Student: The target is a HEPN domain-containing protein from Legionella.

Target sequence: MKNQKKGRGFHMDRRYLSPLELLGIATQHAYTADYMLQQIANGMYRGGETIAVFSPITSLMYVAFQLTFKAYCLHDHRPIKEYKNLMELVELNSHLGLSSNDIFLLKTLSRQQVFNKGVDYDLWENQQQLHVFCEEIISLYERVQSMMPLELQSDYQE

Starting nanobody: QVQLVESGGGLVQAGGSLRLSCTASGYAVSNFAMAWYRQAPGKERELVAAIYRNGSIDYADSVKGRFTISRDNTKNTVSLQMDSLKPEDTAVYYCNAQRIDPDNPLGLIFWGQGTQVTVSS

The predicted pose of the binder on its target:
């Protein structure tokens, strides 16, 4: 009756997800965003006239980063009891060595998601810049994923 | 199926050059973030250089200006040109491929077997 293996193989009504469960959800968001961007790049999206097609991509990536940084904090035994926005989680993970450009990309992503009027109007009005931004943010996620603490990798293999 | 094979390692004197090559089979290198890592005896594996799908490149501070990573999508290879080699560069060098993958919370990750680089004084 009890889940005795690695951690607590459980979902409680209070939504306590393990670091690995958070990373699984984050990876699904990032994969979906990357897949959509590839379809747009390959000309598969037939309506391609609208900047709106990039909005789901940035939303998915915001969630992917938020959950990933939260998982890294929780793995380091720094419980997060309350909602934290993306940049708060980035600050809690300052030891990862993100570059100033990485931080700029994350700030731009965070502003775009927090409130509609905080969006960088130049990015919002320019499909080509949005495309490049989405490529950069997905590439940044790959870098963040590669910074994963080794101890977390060991726990996953158990 | 997916396999990374490194070549080009060897013994070289300080100040010399080597070119490492990594050939992939089973997938296109353009679909992965490709990287070189190294591990000296008794030390942890560390990133040396990475080239991402969008073409952006990162280098470790200790190798900037001396090492150059490049990708050839037609030969399905990633290379590391290593100039001005120092004894501190002595390590096993590993090719790495990584991408976002829905079945792998930690990413889909492949490693080569490694190639020894030894820099003598």
């Amino acid at each position: 009756m009890k889940n005795q293996k690695k951690g607590r193989g459980f979902h409680m009504d209070r939504r306590y997800l393990s670091p690995l469960e958070l990373l699984g959800i984050a990876t699904q968001h990032a994969y979906t965003a990357d897949y959509m961007l590839q379809q747009i790049a390959n000309g598969m999206y037939r309506g391609g006239e609208t900047i709106a097609v990039f909005s789901p991509i940035t939303s998915l990536m915001y969630v992917a980063f938020q959950l990933t940084f939260k998982a890294y904090c929780l793995h380091d035994h720094r419980p997060i009891k309350e909602y934290k926005n993306l940049m708060e989680l980035v600050e809690l993970n300052s030891h990862l060595g993100l570059s100033s450009n990485d931080i700029f990309l994350l700030k731009t992503l965070s502003r775009q998601q927090v409130f509609n009027k905080g969006v960088d109007y130049d990015l919002w009005e320019n499909q080509q810049q949005l495309h490049v931004f989405c490529e950069e943010i997905i590439s940044l996620y790959e870098r963040v994923q590669s910074m994963m603490p080794l101890e977390l990798q060991s726990d996953y293999q158990e | 199926q997916v396999q990374l094979v490194e070549s080009g390692g060897g013994l070289v004197q300080a100040g010399g050059s080597l070119r490492l090559s990594c050939t992939a089979s089973g997938y296109a290198v353009s679909n992965f973030a490709m990287a070189w890592y190294r591990q000296a005896p008794g030390k942890e594996r560390e990133l040396v250089a990475a080239i991402y799908r969008n073409g952006s490149i990162d280098y470790a501070d200790s190798v900037k200006g001396r090492f150059t990573i490049s990708r050839d999508n037609t030969k399905n290879t990633v290379s590391l040109q290593m100039d001005s080699l120092k004894p501190e560069d002595t390590a096993v060098y590993y090719c790495n491929a990584q991408r976002i993958d829905p079945d792998n919370p930690l990413g889909l990750i492949f490693w080569g077997q490694g190639t020894q680089v030894t820099v003598s004084s």

Every structure and outcome discussed here is computed, not measured.

The first variant is Y52W, in CDR2, where the binder's Tyr52 rests against the target's Ser139 and Arg143. What happens?

Tutor: Predicted affinity is about unchanged, so the starting design remains the running best. Trp52 lies against the target's Glu142 and Arg143, while CDR3 trades some contacts for others. The larger ring seems to fit without adding anything overall.

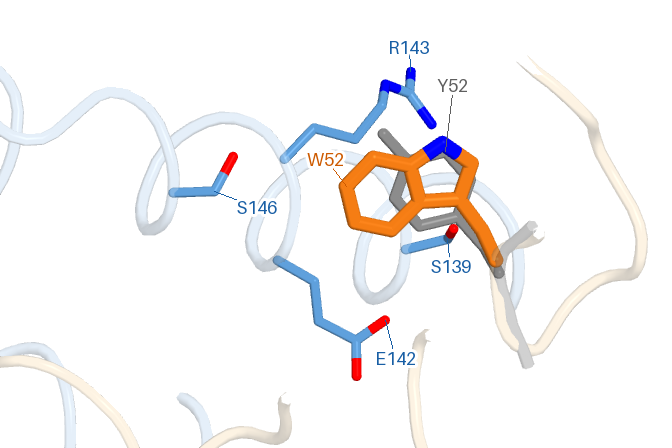
Y52W beside target Ser139, Glu142 and Arg143, with the old side chain in gray, the new one in orange and target residues in blue. Throughout, dashed lines are the polar contacts of just the one model drawn; the discussion ignores those that don't recur across predictions.

Student: What about R53P? The binder's Arg53, also in CDR2, forms salt bridges with the target's Asp34 and Glu142.

Tutor: It scores far below the running best and is dropped. The variant cannot be placed reliably on the target. Proline has no charge to offer those acidic residues and restricts the backbone, and either could be responsible.

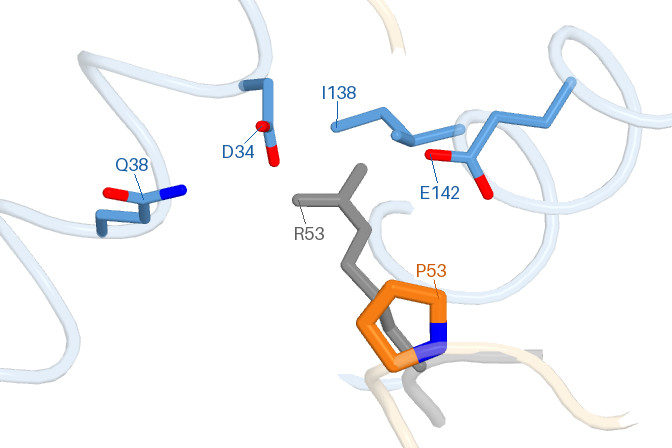
R53P with target Asp34, Gln38, Ile138 and Glu142.

Student: In CDR3, Gln98 touches the target's Ser146. How does Q98E fare?

Tutor: Predicted affinity rises, making this the running best. Glu98 sits against the target's Glu142 and Gln145. Elsewhere, binder Leu47 meets target Arg143 and binder Asn96 hydrogen-bonds to target Ser146, though the binder's Tyr52 and Leu106 lose some contact. Placing one acid beside another is not obviously helpful, so the benefit may come from those surrounding adjustments.

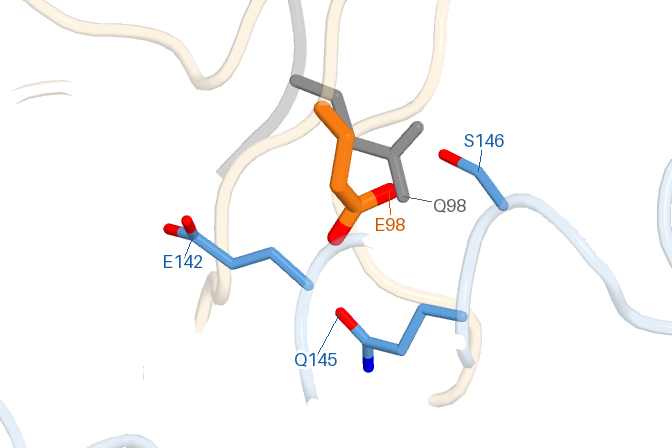
Q98E with target Glu142, Gln145 and Ser146.

Student: Further along CDR3, Leu106 nestles against the target's Leu20, Met148 and Tyr156. What does L106G do?

Tutor: The variant is predicted to bind much more weakly, so leucine stays. Gly106 only grazes the target's Gln145, Met148 and Tyr156, and the binder's new Leu47 and Asn96 contacts disappear. In this setting, hydrophobic packing appears to be given up with little in return.

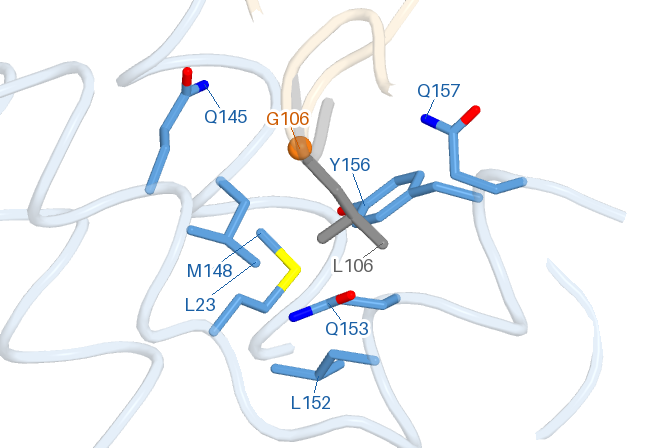
L106G with target Leu23, Gln145, Met148 and Tyr156.

Student: Suppose A33G and E98M come together. Ala33, in CDR1, touches the target's Glu142, and the binder's Glu98 touches both that residue and target Gln145.

Tutor: The pair scores above the running best, and both mutations are kept. Gly33 hardly reaches Glu142, Met98 lies along the target's Glu142 and Arg143, and binder Ile100 gains a backbone hydrogen bond to Glu142. Removing a negative charge and a methyl group may accommodate that glutamate better, but this variant cannot divide the credit.

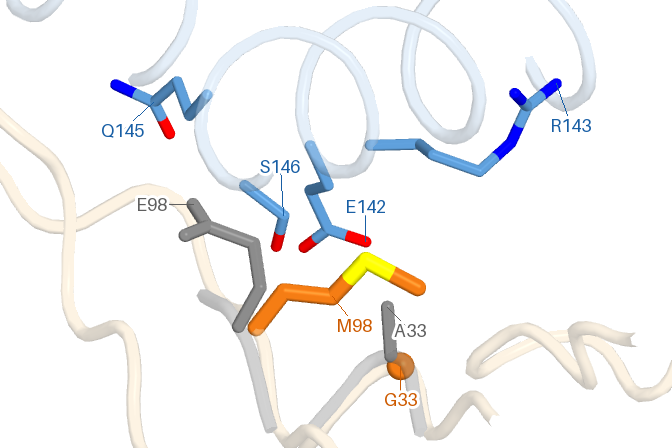
A33G and E98M with target Glu142, Arg143, Gln145 and Ser146.

Student: Pro102 in CDR3 makes a backbone hydrogen bond to the target's Gln28 and leans on its Tyr31. What comes of P102R?

Tutor: The predicted effect is neutral, and proline is retained. Arg102 makes the same contacts, which suggests that they depend little on which of these side chains is present.

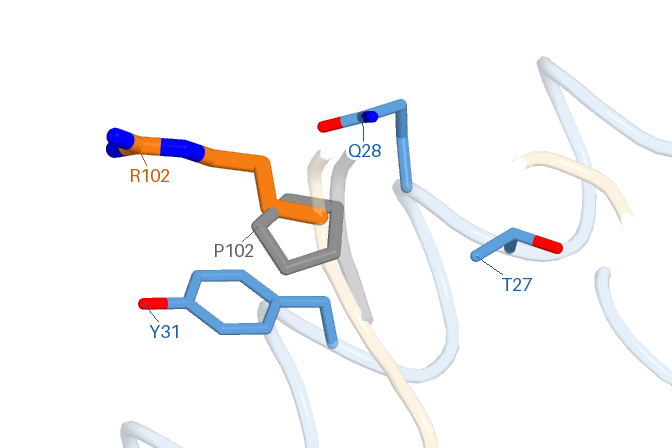
P102R with target Thr27, Gln28 and Tyr31.

Student: What about L106G on the present running best? The binder's Leu106 now contacts the target's Leu23, Met148, Gln153 and Tyr156.

Tutor: This time the variant is predicted to bind more tightly, and it becomes the running best. Gly106 makes a backbone hydrogen bond to target Thr27, replacing the one from binder Pro105. The binder's Gly107 gains backbone bonds to target Gln145 and Ser154, and its Ile109 reaches target Gln153, although its Asn54 and Ile100 lose hydrogen bonds.

Glycine's flexibility may let the loop settle its backbone against the target. The earlier L106G variant differed only in lacking Gly33 and Met98, so the same mutation can have opposite predicted effects depending on the rest of the binder.

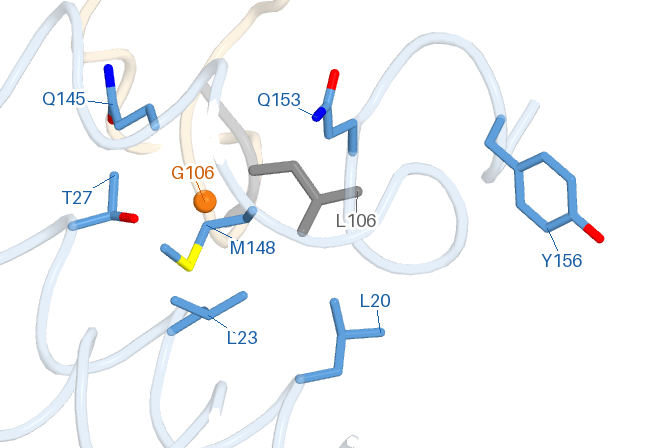
L106G with target Leu23, Thr27, Gln145, Met148, Gln153 and Tyr156.

Student: The binder's Gly33 only brushes the target's Glu142. How does G33A compare?

Tutor: Predicted affinity falls, so glycine stays. Ala33 presses against Glu142 and binder Tyr37 meets target Ser146, but binder Pro105 loses target Leu20 and binder Ile109 loses Ser146. This isolates position 33: in the current design, even a methyl group seems to nudge CDR3 out of place.

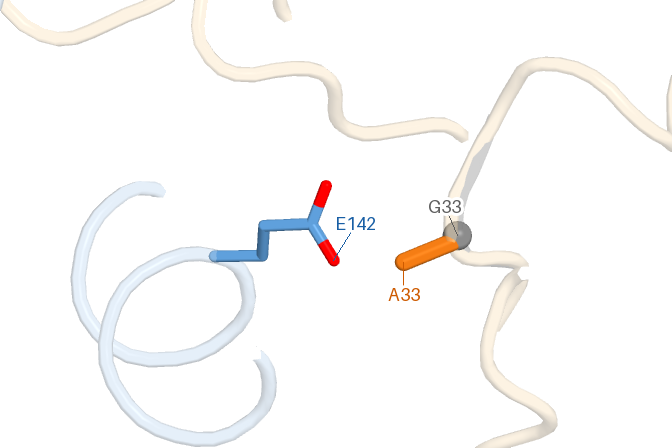
G33A with target Glu142.

Student: And Y52F? The binder's Tyr52 now rests on the target's Ser139 and hydrogen-bonds to its Arg143.

Tutor: The predicted effect is strongly negative, and tyrosine is kept. Phe52 touches Arg143 without the hydrogen bond. Bonds from binder Asn96 to target Ser146 and from binder Gly107 to target Gln145 also go, though binder Tyr37 gains one to Ser146. The hydroxyl probably helps anchor this arrangement. Tryptophan lacks it too, but was tolerated in the starting design, where Tyr52 made no such bond.

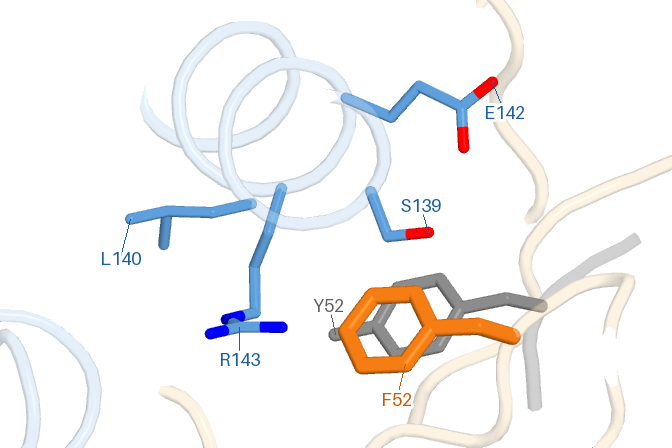
Y52F with target Ser139, Leu140, Glu142 and Arg143.

Student: Ser56 in CDR2 makes only glancing contact with the target's Ser139. What does S56G change?

Tutor: It scores level with the running best and is not adopted. Gly56 has no lasting contact with the target, so the serine side chain apparently contributes little.

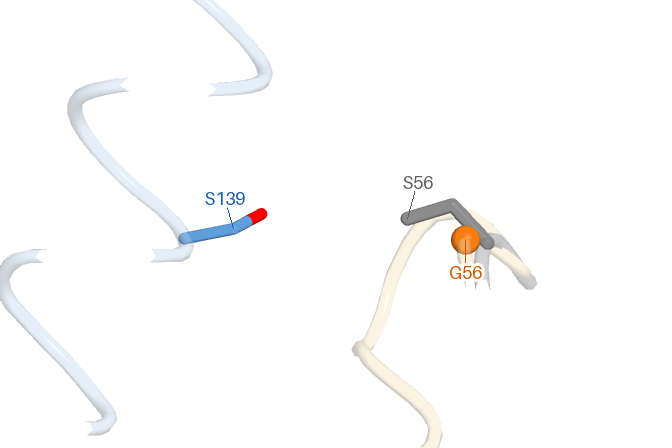
S56G with target Ser139.

Student: And S56I, at that same serine on the fringe of target Ser139?

Tutor: Predicted affinity again holds about steady, and serine remains. Ile56 reaches the target's Glu135 and Glu136, and binder Asn54 gains a hydrogen bond to Ser139. Added contact need not help, perhaps because a hydrophobic side chain is a poor partner for glutamates.

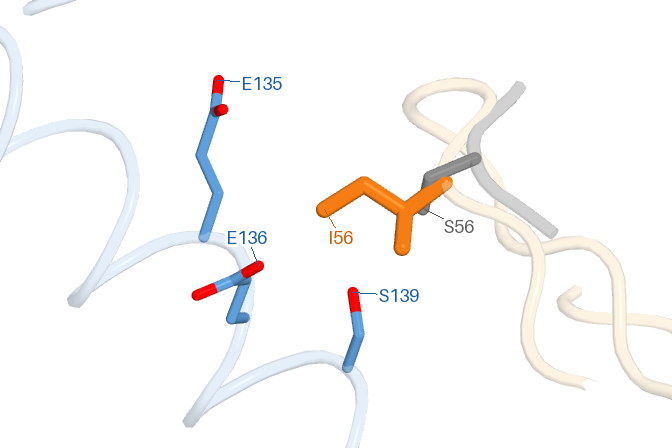
S56I with target Glu135, Glu136 and Ser139.

Student: How about R53W with N104Q? The binder's Arg53 pairs with the target's Asp34 and Glu142, while Asn104 in CDR3 touches the target's Ser154.

Tutor: Together they score below the running best, and neither is kept. Trp53 lies against target Gln38 with no salt bridges, and Gln104 just skims target Thr27. Lost charge pairing is a likely cause and would agree with R53P, but N104Q may contribute too.

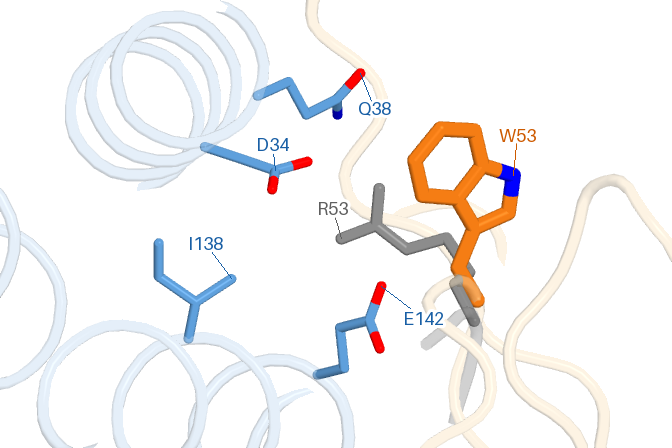
R53W with target Asp34, Gln38, Ile138 and Glu142.

Student: Gly107 in CDR3 hydrogen-bonds through its backbone to the target's Gln145 and Ser154. What is the effect of G107E?

Tutor: Predicted affinity falls steeply, so glycine stays. No dependable bound structure emerges, which leaves the reason uncertain. A side chain may not fit where the backbone comes so close, and the target's nearby Asp155 and Glu158 could repel a glutamate.

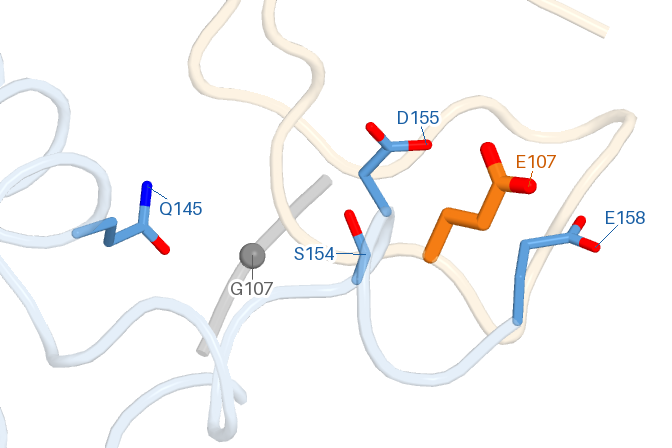
G107E laid onto the earlier design's pose, with target Gln145, Ser154, Asp155 and Glu158.

Student: Take D101G with I109V, both in CDR3. Asp101 scarcely meets the target's Thr27. Ile109 sits against the target's Gln145, Ser146 and Gln153, with a backbone hydrogen bond to its Ser154.

Tutor: This variant is predicted to bind far more weakly and is set aside. Gly101 grazes target Thr27 and Tyr31, while Val109 keeps only the Ser146 contact. The binder's Gly106 and Gly107 lose their backbone bonds to the target. The shorter valine may support the loop less well, or the added glycine may loosen it; the two cannot be separated here.

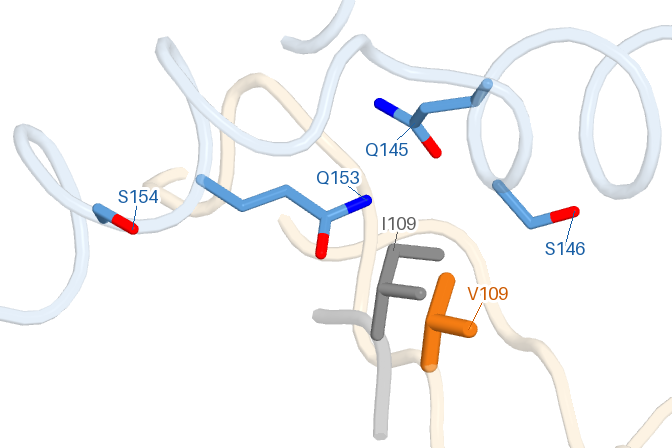
I109V with target Gln145, Ser146, Gln153 and Ser154.

Student: What about G106A with I109S? The binder's Gly106 has its backbone bond to target Thr27, and Ile109 has the same hold on target Gln145, Ser146, Gln153 and Ser154.

Tutor: The pair scores far below the running best, which stands. Ala106 rests on the target's Met148 and Tyr156, as leucine did, and Ser109 makes only faint contact with Ser146. The binder's Gly107 loses its backbone bonds, while its Pro105 gains bonds to Thr27 and Gln145. The loop seems to slip toward its earlier arrangement, through either mutation or both.

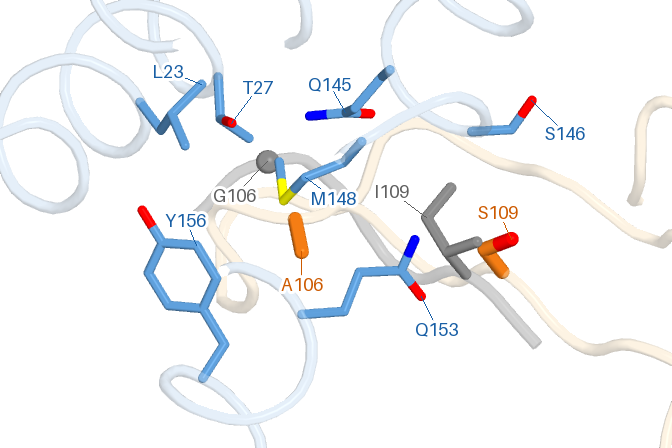
G106A and I109S with target Thr27, Gln145, Ser146, Met148, Gln153 and Tyr156.

Student: Which design is best overall?

Tutor: The one carrying A33G, Q98M and L106G, with position 98 reached by way of glutamate. It is predicted to bind far more tightly than the starting nanobody, and its interface is modelled with confidence.

Final sequence: QVQLVESGGGLVQAGGSLRLSCTASGYAVSNFGMAWYRQAPGKERELVAAIYRNGSIDYADSVKGRFTISRDNTKNTVSLQMDSLKPEDTAVYYCNAMRIDPDNPGGLIFWGQGTQVTVSS

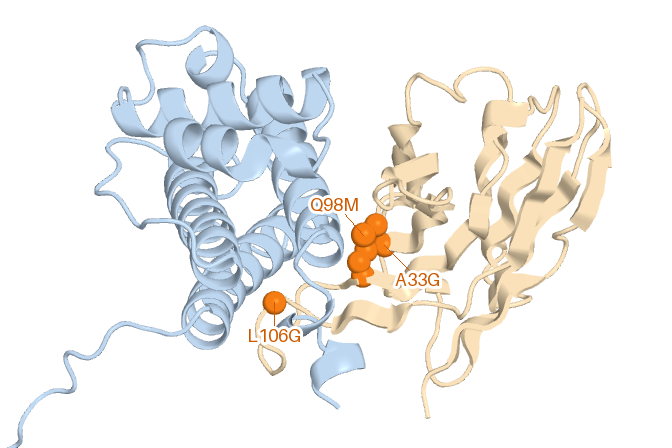
The whole final complex, with the target in pale blue, the binder in pale orange and the side chains that differ from the start as orange spheres.

Student: So what does this target want from a binder?

Tutor: On this largely helical surface, the predictions favor charge pairing and hydrogen bonding from CDR2. Binder Arg53 bridges target Asp34 and Glu142, while binder Asp58 and Tyr52 engage target Arg143. Around target Glu142, they favor glycine at binder position 33, accompanied by an uncharged methionine at 98.

In CDR3, hydrophobic Ile100 covers the target's Ala30, Tyr31 and Tyr141, and Pro105 covers its Leu20 and Leu23, though no variant tests either. Glycines at binder positions 106 and 107 allow backbone bonds to target Thr27, Gln145 and Ser154, with a bulky isoleucine at 109 alongside. Gly106 is favored only once Gly33 and Met98 are present.

Binder positions 56 and 102 tolerate the substitutions tried, without gain. The predictions argue against replacing Arg53, removing the Tyr52 hydroxyl, restoring alanine at 33 or putting glutamate at 107. Shrinking Ile109 also looks unfavorable, although that evidence comes only from paired mutations.